# Fitting a two-helix binder to YpdB

This site on the response regulatory protein YpdB mixes oily and aromatic side chains with charged and hydrogen-bonding groups. A binder must cover the former without stranding the latter, which give up water when buried and need new partners.

Target sequence: MEAFELEAFDYILKPYQESRIINMLQKLTGAWQQQQQVSAGTGAAANPARENDTINLVKDERIIVTSIHDIYYAEAHEKMTFVYTRKESFVMPMNITEFCNKLPPAHFFRCHRSYCVNLNKIREIEPWFNNTYILRLRDLEFQVPVSRSKVKEFRQLMHL

Starting binder, 63 residues: SEVLERFVRRLEAANAELAAYIRRNVPSPRARERALEALNDASWMTYRRFKERLSRIRRLLGQ

Here is the predicted structure of the unmutated complex.
């Protein structure tokens, strides 16, 4: 193994030290309980999937009419949503819940609080830690996680 | 790559140990599930960060 790879390996692992994880777990399980739930979205824009399989995406202050079938996944970034096709990305001025609700549920799944994935773009479903999954996509090197709270629904959708 | 595979094995071992700790020591089912979610989110971000860093280093080395 090259010295550069060893150094990068050790550097990345240092933030994952046991004491940091224990402190995080104490905050999550201690007296300061956090159980905030964001409001449910209103599915007001749920009609265009049958006759017009396009969605208007924003890039550099331009509106790009995009086929839903070109979207691979979306990722939450604070109050905005990054949307990825094979070749480019778009930044939507809405949260991921709002964005995912604009997509047809037959093709898109909210697999994680931070991700929405196109089910037709999944190439491999790989077991991941604690009985979850990582999804490998067609044509992209990016992987998408399925969170614990979504595993049961995902298994039903994918007949696992 | 061999470097990435070694990293994932160590990350999985740490995740499994902490998950077992959570299951033994967090009695509330709801709090336990939140802690396991948080643990897996941390593991995912650690994995993603390492992959991105490894790719960047390899590009700088012309590999």

Every structure and every shift in binding here is computed, not measured. Each candidate is compared with the reference, the best design so far, and its changes are kept only if it does better.

## The binder's second helix

Does E33T+A35M hurt binding?

Prediction: Yes, it does. Binder Glu33 forms a salt bridge with target Arg148, whereas threonine finds no steady partner. Binder Met35, like the alanine it replaces, only grazes the target. The pose shifts and other Arg148 contacts go, suggesting that the charge pair helps position the helix.

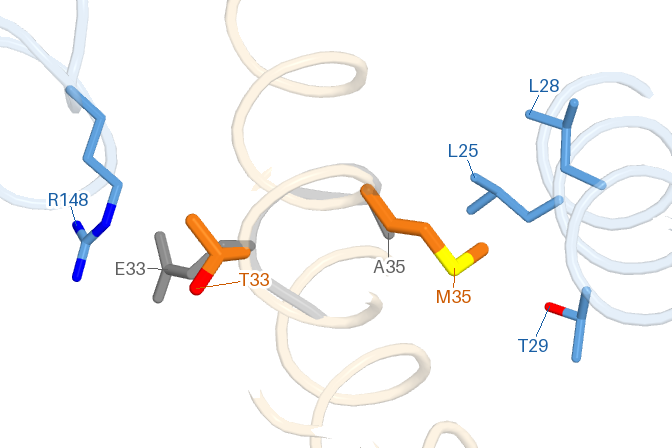
E33T+A35M near target Leu25, Leu28, Thr29 and Arg148, with old side chains gray, new ones orange and target residues blue. Throughout, dashed lines are the polar contacts of just the one model drawn; a bond that most other predictions lack is treated as absent in the text.

If the reference acquires L36P+N40D, which way does binding move?

Prediction: Sharply downward, with no reliable pose. In the reference, binder Leu36 rests against target Arg148, and binder Asn40 hydrogen-bonds to target Asn130 and the Phe129 backbone. Proline disrupts helices, making it a plausible but unproven cause.

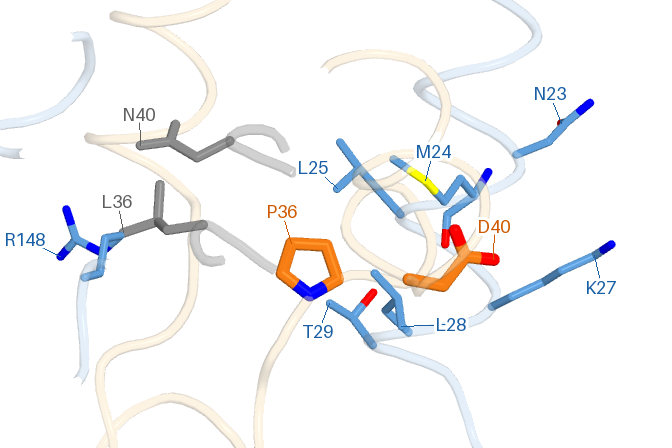
L36P+N40D overlaid on the reference pose, near target Leu25, Leu28 and Arg148.

What happens to affinity when W44Y+I57L is introduced?

Prediction: It rises, and this candidate becomes the reference. Binder Trp44 lies against target Ile134, Gln143 and Pro145. Tyrosine keeps Ile134 and Pro145, adds target Tyr115 and hydrogen-bonds to the Gln143 backbone. Binder position 57 stays marginal, so the hydroxyl-bearing ring is the likelier contributor.

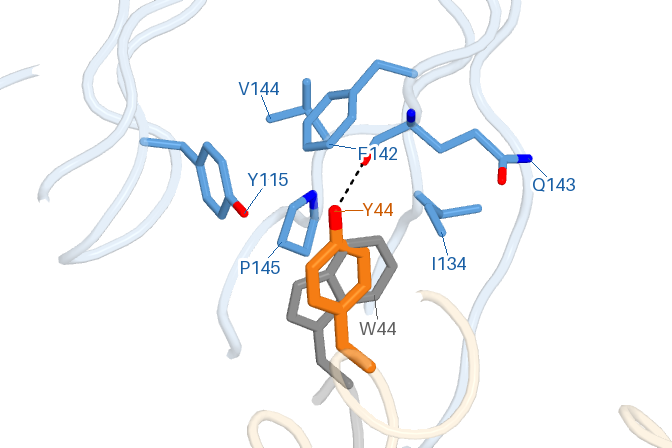
W44Y among target Tyr115, Ile134, Gln143 and Pro145.

Can A19I+Y44H be regarded as beneficial?

Prediction: No, it is severely detrimental, leaving no credible pose. Histidine probably cannot span the pocket that binder Tyr44 fills. Isoleucine also adds bulk where binder Ala19 just brushes target Asn130, so either change could be responsible.

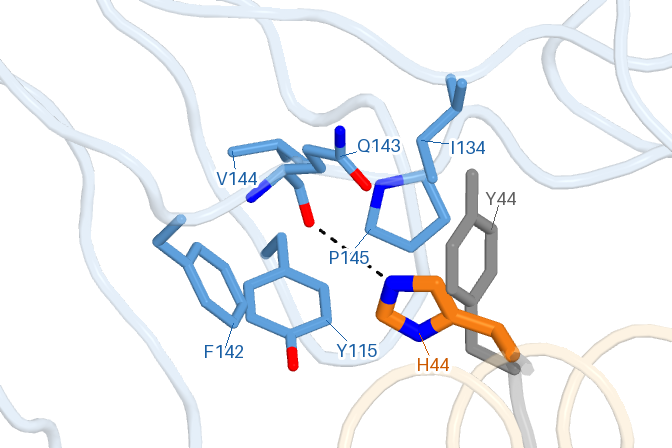
Y44H beside target Tyr115, Ile134, Gln143 and Pro145.

## Around target Phe129 and Arg148

What is the verdict on V8K+L36M?

Prediction: Beneficial, and both changes are carried forward. Binder Val8 touches target Phe129, while the longer lysine also reaches target Trp128 and forms a salt bridge with Glu126. Binder Met36 keeps leucine's contact with target Arg148 and adds Asn130. The extra reach apparently outweighs binder Tyr47 losing target Gln143.

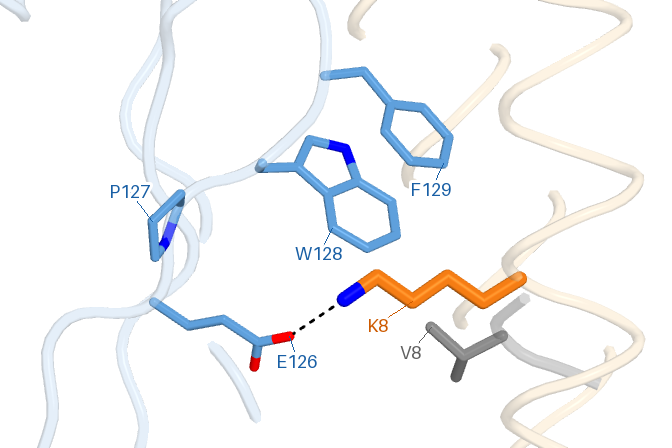
V8K beside target Glu126, Trp128 and Phe129.

Would E33M+E37H disrupt binding?

Prediction: Yes, so badly that no dependable pose emerges. Binder Glu33 pairs with target Arg148, while binder Glu37 hydrogen-bonds to target Ser149 and the backbone of both residues. Removing both carboxylates probably leaves this positive patch without a suitable partner.

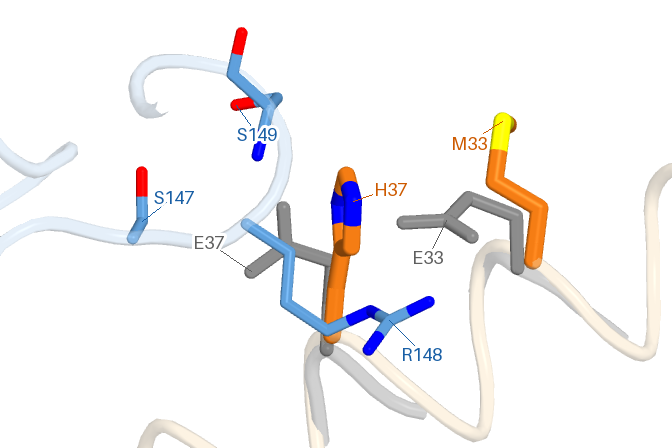
E33M+E37H overlaid on the reference pose, by target Ser147, Arg148 and Ser149.

Does N40D+S43V weaken binding?

Prediction: Yes, it does. Binder Asp40 keeps the hydrogen bond to target Asn130 and gains a salt bridge with Arg148, but binder Glu33 loses its own as the pose shifts. Binder Val43 trades serine's bond to target Tyr16 for contact with Phe9. The new charge pair may merely displace the old.

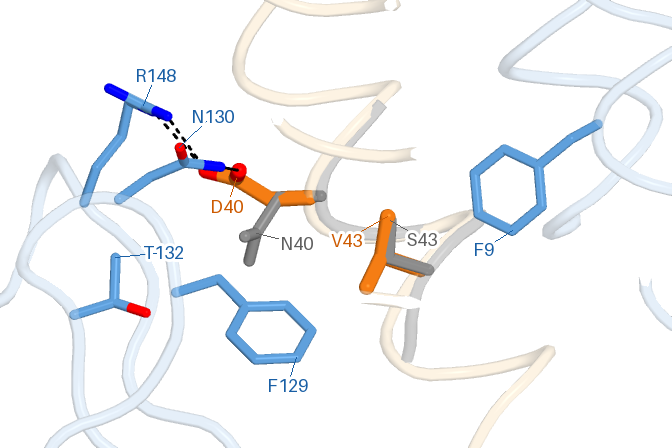
N40D+S43V near target Phe9, Phe129, Asn130 and Arg148, with the reference overlaid on the candidate's pose.

Suppose the reference takes on N15Y+A19S: where does binding go?

Prediction: Far downward. Like asparagine, binder Tyr15 touches target Phe129 and hydrogen-bonds to Asn130, while binder Ser19 has no steady contact. However, binder Met36 and Asn40 both lose target Asn130, suggesting that the large ring crowds this loop.

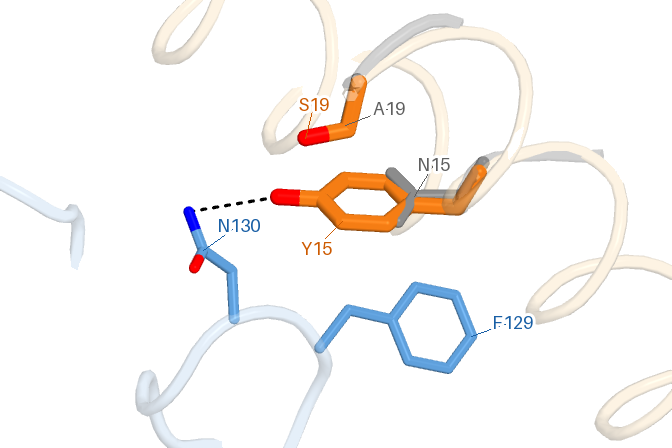
N15Y+A19S by target Phe129 and Asn130, with the reference overlaid on the candidate's pose.

How does affinity respond to Y21W+S43I?

Prediction: It rises, giving a new reference. Binder Ile43 gives up serine's bond to target Tyr16 but offers Phe129 an oilier surface. Binder Trp21 loses tyrosine's contact with target Leu25. In the shifted pose, binder Asn40 bonds to the target's Phe129 backbone and nestles against Asn130, so the gain may be indirect.

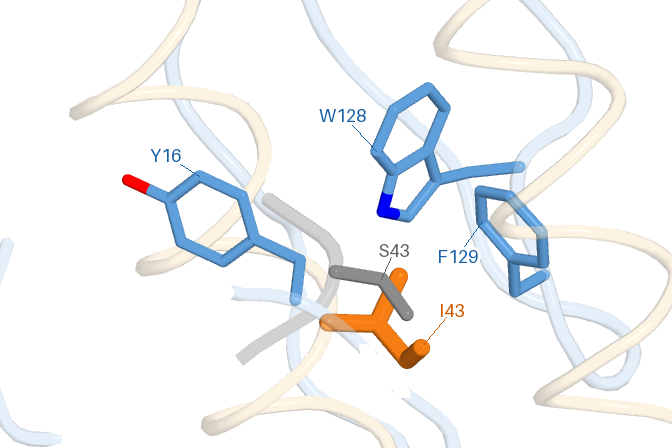
S43I beside target Tyr16, Trp128 and Phe129.

Is R6K+E37D good for engaging the target?

Prediction: No, it is detrimental. Binder position 6 touches target Phe9 either way. Binder Asp37 forms a salt bridge with target Arg148 but loses glutamate's hydrogen bonds to Ser149 and the nearby backbone. Being one carbon shorter, it probably cannot reach them.

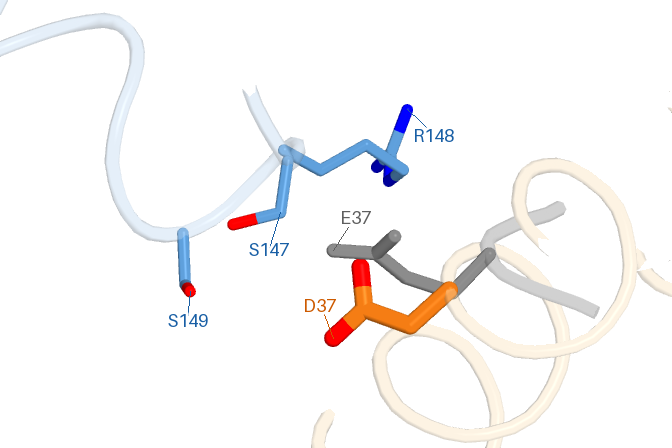
E37D facing target Ser147, Arg148 and Ser149.

## Aromatic surfaces and their edges

What is the verdict on Y44I+R49K?

Prediction: Strongly detrimental. Of tyrosine's partners, binder Ile44 retains only target Pro145, and a branched side chain seems a poor substitute for the ring. Binder Lys49 gains contact with target Tyr16, but the pose shifts and binder Arg48 loses its salt bridge with target Glu75.

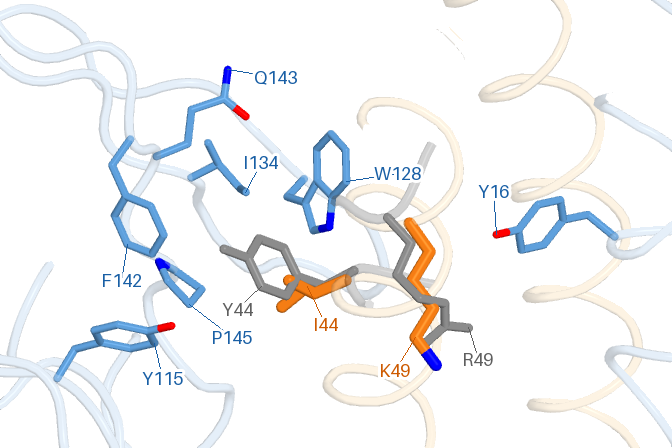
Y44I+R49K with target Tyr16, Tyr115, Ile134, Gln143 and Pro145.

Would E2K+M36Y disturb binding?

Prediction: Yes, binding suffers. Binder position 2 has no steady partner before or after. Binder Tyr36 keeps target Arg148 but loses methionine's contact with Asn130, and binder Asn40 sheds contacts as the pose moves. A rigid ring may fit here less well than a flexible chain.

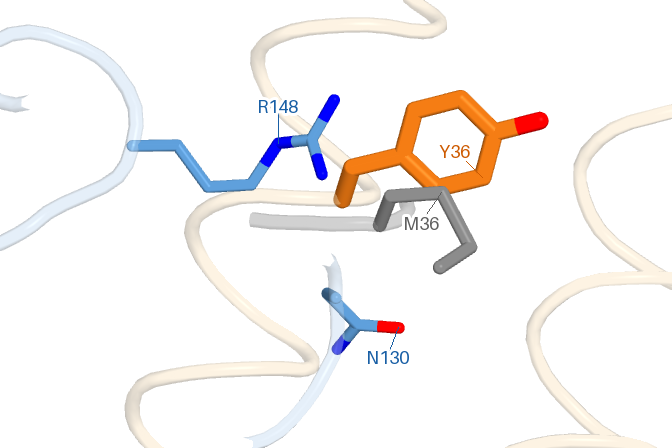
M36Y by target Asn130 and Arg148.

Does I43F+T46E harm binding?

Prediction: Yes, despite new contacts. Binder Phe43 keeps target Phe129 and adds Met24. Binder Glu46, replacing a scarcely engaged threonine, bonds to target Tyr16 and pairs with Arg20. The pose shifts, however, and binder Asn40 loses target Thr132 and Arg148, which may cost more than is gained.

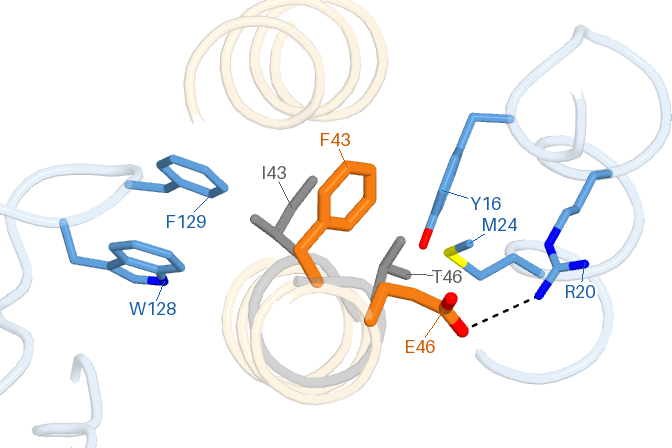
I43F+T46E among target Tyr16, Arg20, Met24 and Phe129.

If the reference gains V3A+L57Q, which way does binding move?

Prediction: Probably nowhere, and the reference stands. Binder Ala3 loses valine's contact with target Phe9, while binder Gln57 meets target Met1 where leucine only skims the surface. Although the pose shifts, these edge contacts seem either minor or mutually offsetting.

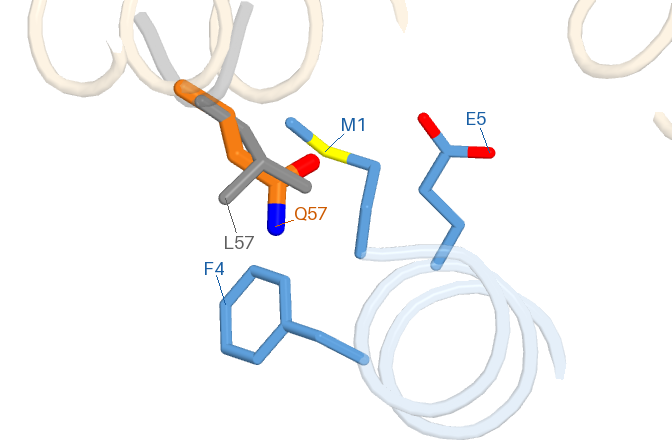
L57Q near target Met1, Phe4 and Glu5, with the reference overlaid on the candidate's pose.

What does K8M+L11F do to affinity?

Prediction: Affinity falls. Binder Met8 keeps target Phe129 but loses lysine's contact with Trp128, and binder Phe11 touches Phe129 just as leucine does. The pose shifts and binder Lys51 loses its bond to the target's Glu141 backbone. Extra hydrophobicity apparently offers no compensation.

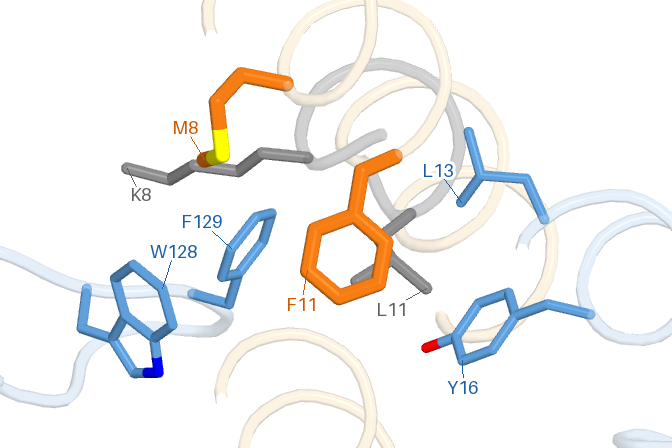
K8M+L11F near target Leu13, Tyr16, Trp128 and Phe129.

## Polar contacts and the periphery

Can R6L+N15L be counted as helpful?

Prediction: No, it is highly detrimental. Binder Leu6 preserves arginine's contact with target Phe9. Binder Leu15 touches target Phe129 and Asn130 but cannot make asparagine's hydrogen bond. As with Tyr15, binder Met36 loses Asn130, suggesting that this spot needs both compactness and polarity.

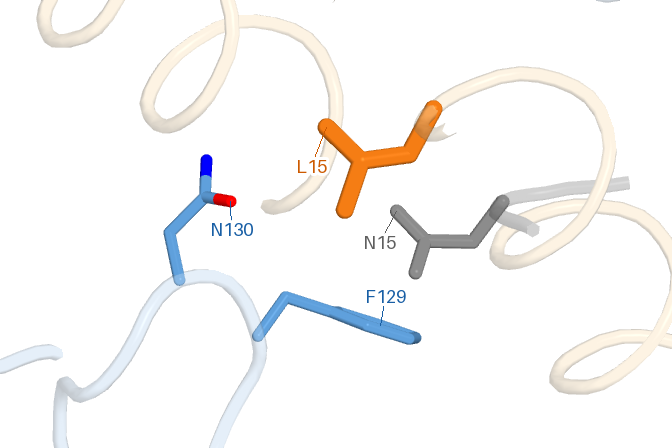
N15L against target Phe129 and Asn130.

And the verdict on R49K+L61S?

Prediction: Neutral, so neither change is kept. Neither binder position holds a steady target contact before or after, though the pose shifts. This tolerance points to Y44I as the main liability in Y44I+R49K.

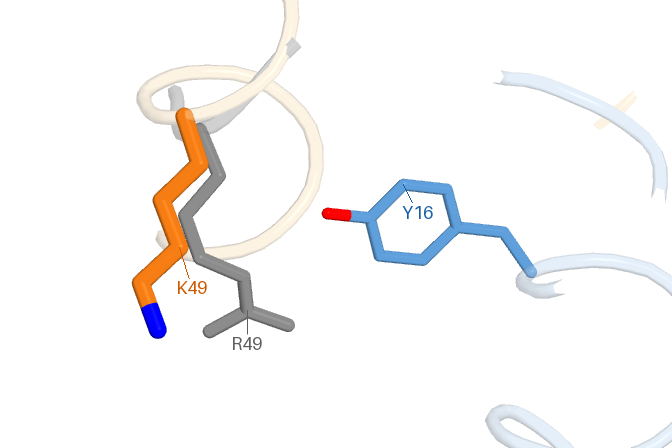
R49K near target Tyr16.

Would E33L+N40Q disrupt binding?

Prediction: Yes, severely. Binder Leu33 forfeits the salt bridge with target Arg148. Binder Gln40 bonds to the target's Val146 backbone in place of asparagine's partners, Asn130, Thr132 and the Phe129 backbone. The pose shifts, and binder Met36 and Glu37 lose Arg148 contacts too. Both changes probably unsettle one network.

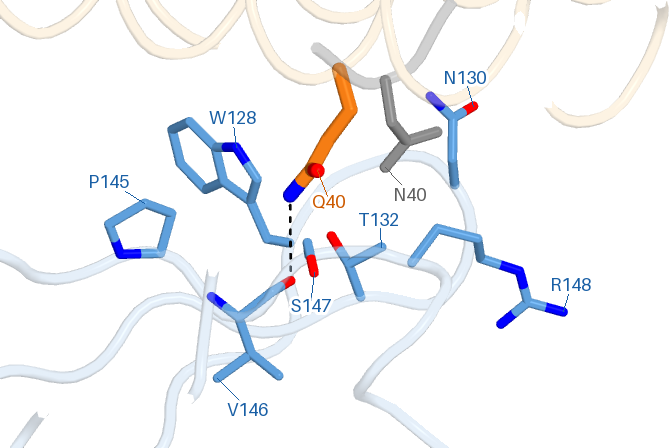
N40Q among target Asn130, Thr132, Val146 and Arg148.

Does E2T+Y44Q hurt binding?

Prediction: Yes, greatly. Binder position 2 remains uninvolved. Binder Gln44 hydrogen-bonds to target Trp128 but loses all of tyrosine's contacts, while binder Arg48 and Lys51 lose polar partners. The ring probably supports this whole stretch of the interface.

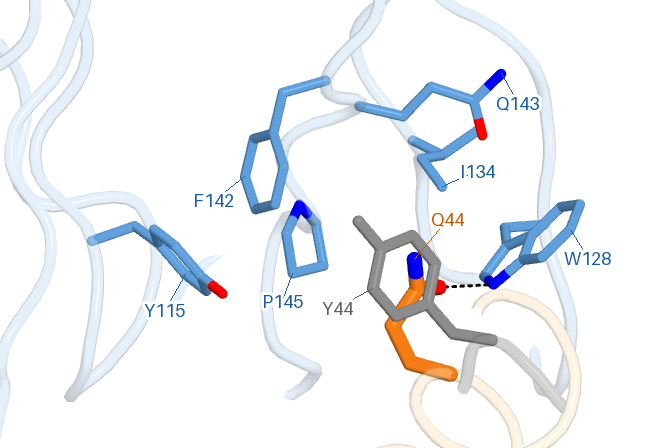
Y44Q near target Tyr115, Trp128, Ile134, Gln143 and Pro145.

## What this target wants

The best design carries V8K+Y21W+L36M+S43I+W44Y+I57L. It is predicted to bind far better than the starting binder, with a confidently modelled interface.

Final binder: SEVLERFKRRLEAANAELAAWIRRNVPSPRARERAMEALNDAIYMTYRRFKERLSRLRRLLGQ

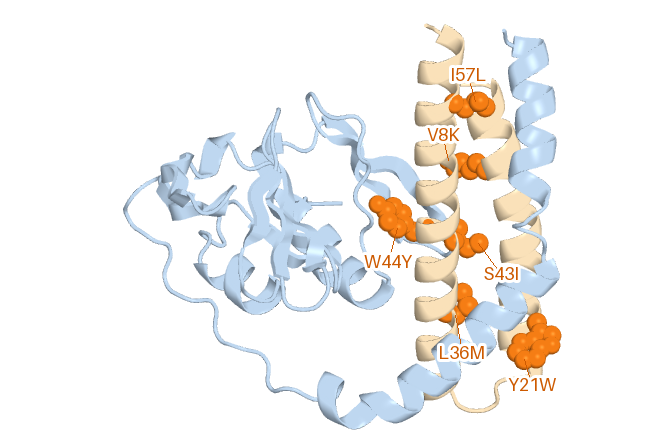
The final complex, with the target pale blue, the binder pale orange and side chains that differ from the start as orange spheres.

Because changes come in pairs, individual preferences remain inferences. The predictions favor a large aromatic at binder position 44, preferably tyrosine, against target Tyr115, Ile134 and Pro145. Around the target's Phe129–Asn130 loop, they favor compact amides at binder positions 15 and 40, flexible methionine at 36, isoleucine at 43 and a long lysine at 8. Target Arg148 and Ser149 are best served by binder glutamates at 33 and 37.

Other contacts persist without being tested. Binder Asp41 pairs with target Arg113, binder Arg48 pairs with target Glu75, and binder Phe7, Leu18 and Phe50 cover the target's oily helical surface.

The predictions argue against small or nonaromatic residues at binder position 44, removing or shortening those two glutamates, enlarging the asparagines, and proline within a helix. A new contact appears to be of little use if it displaces the existing network.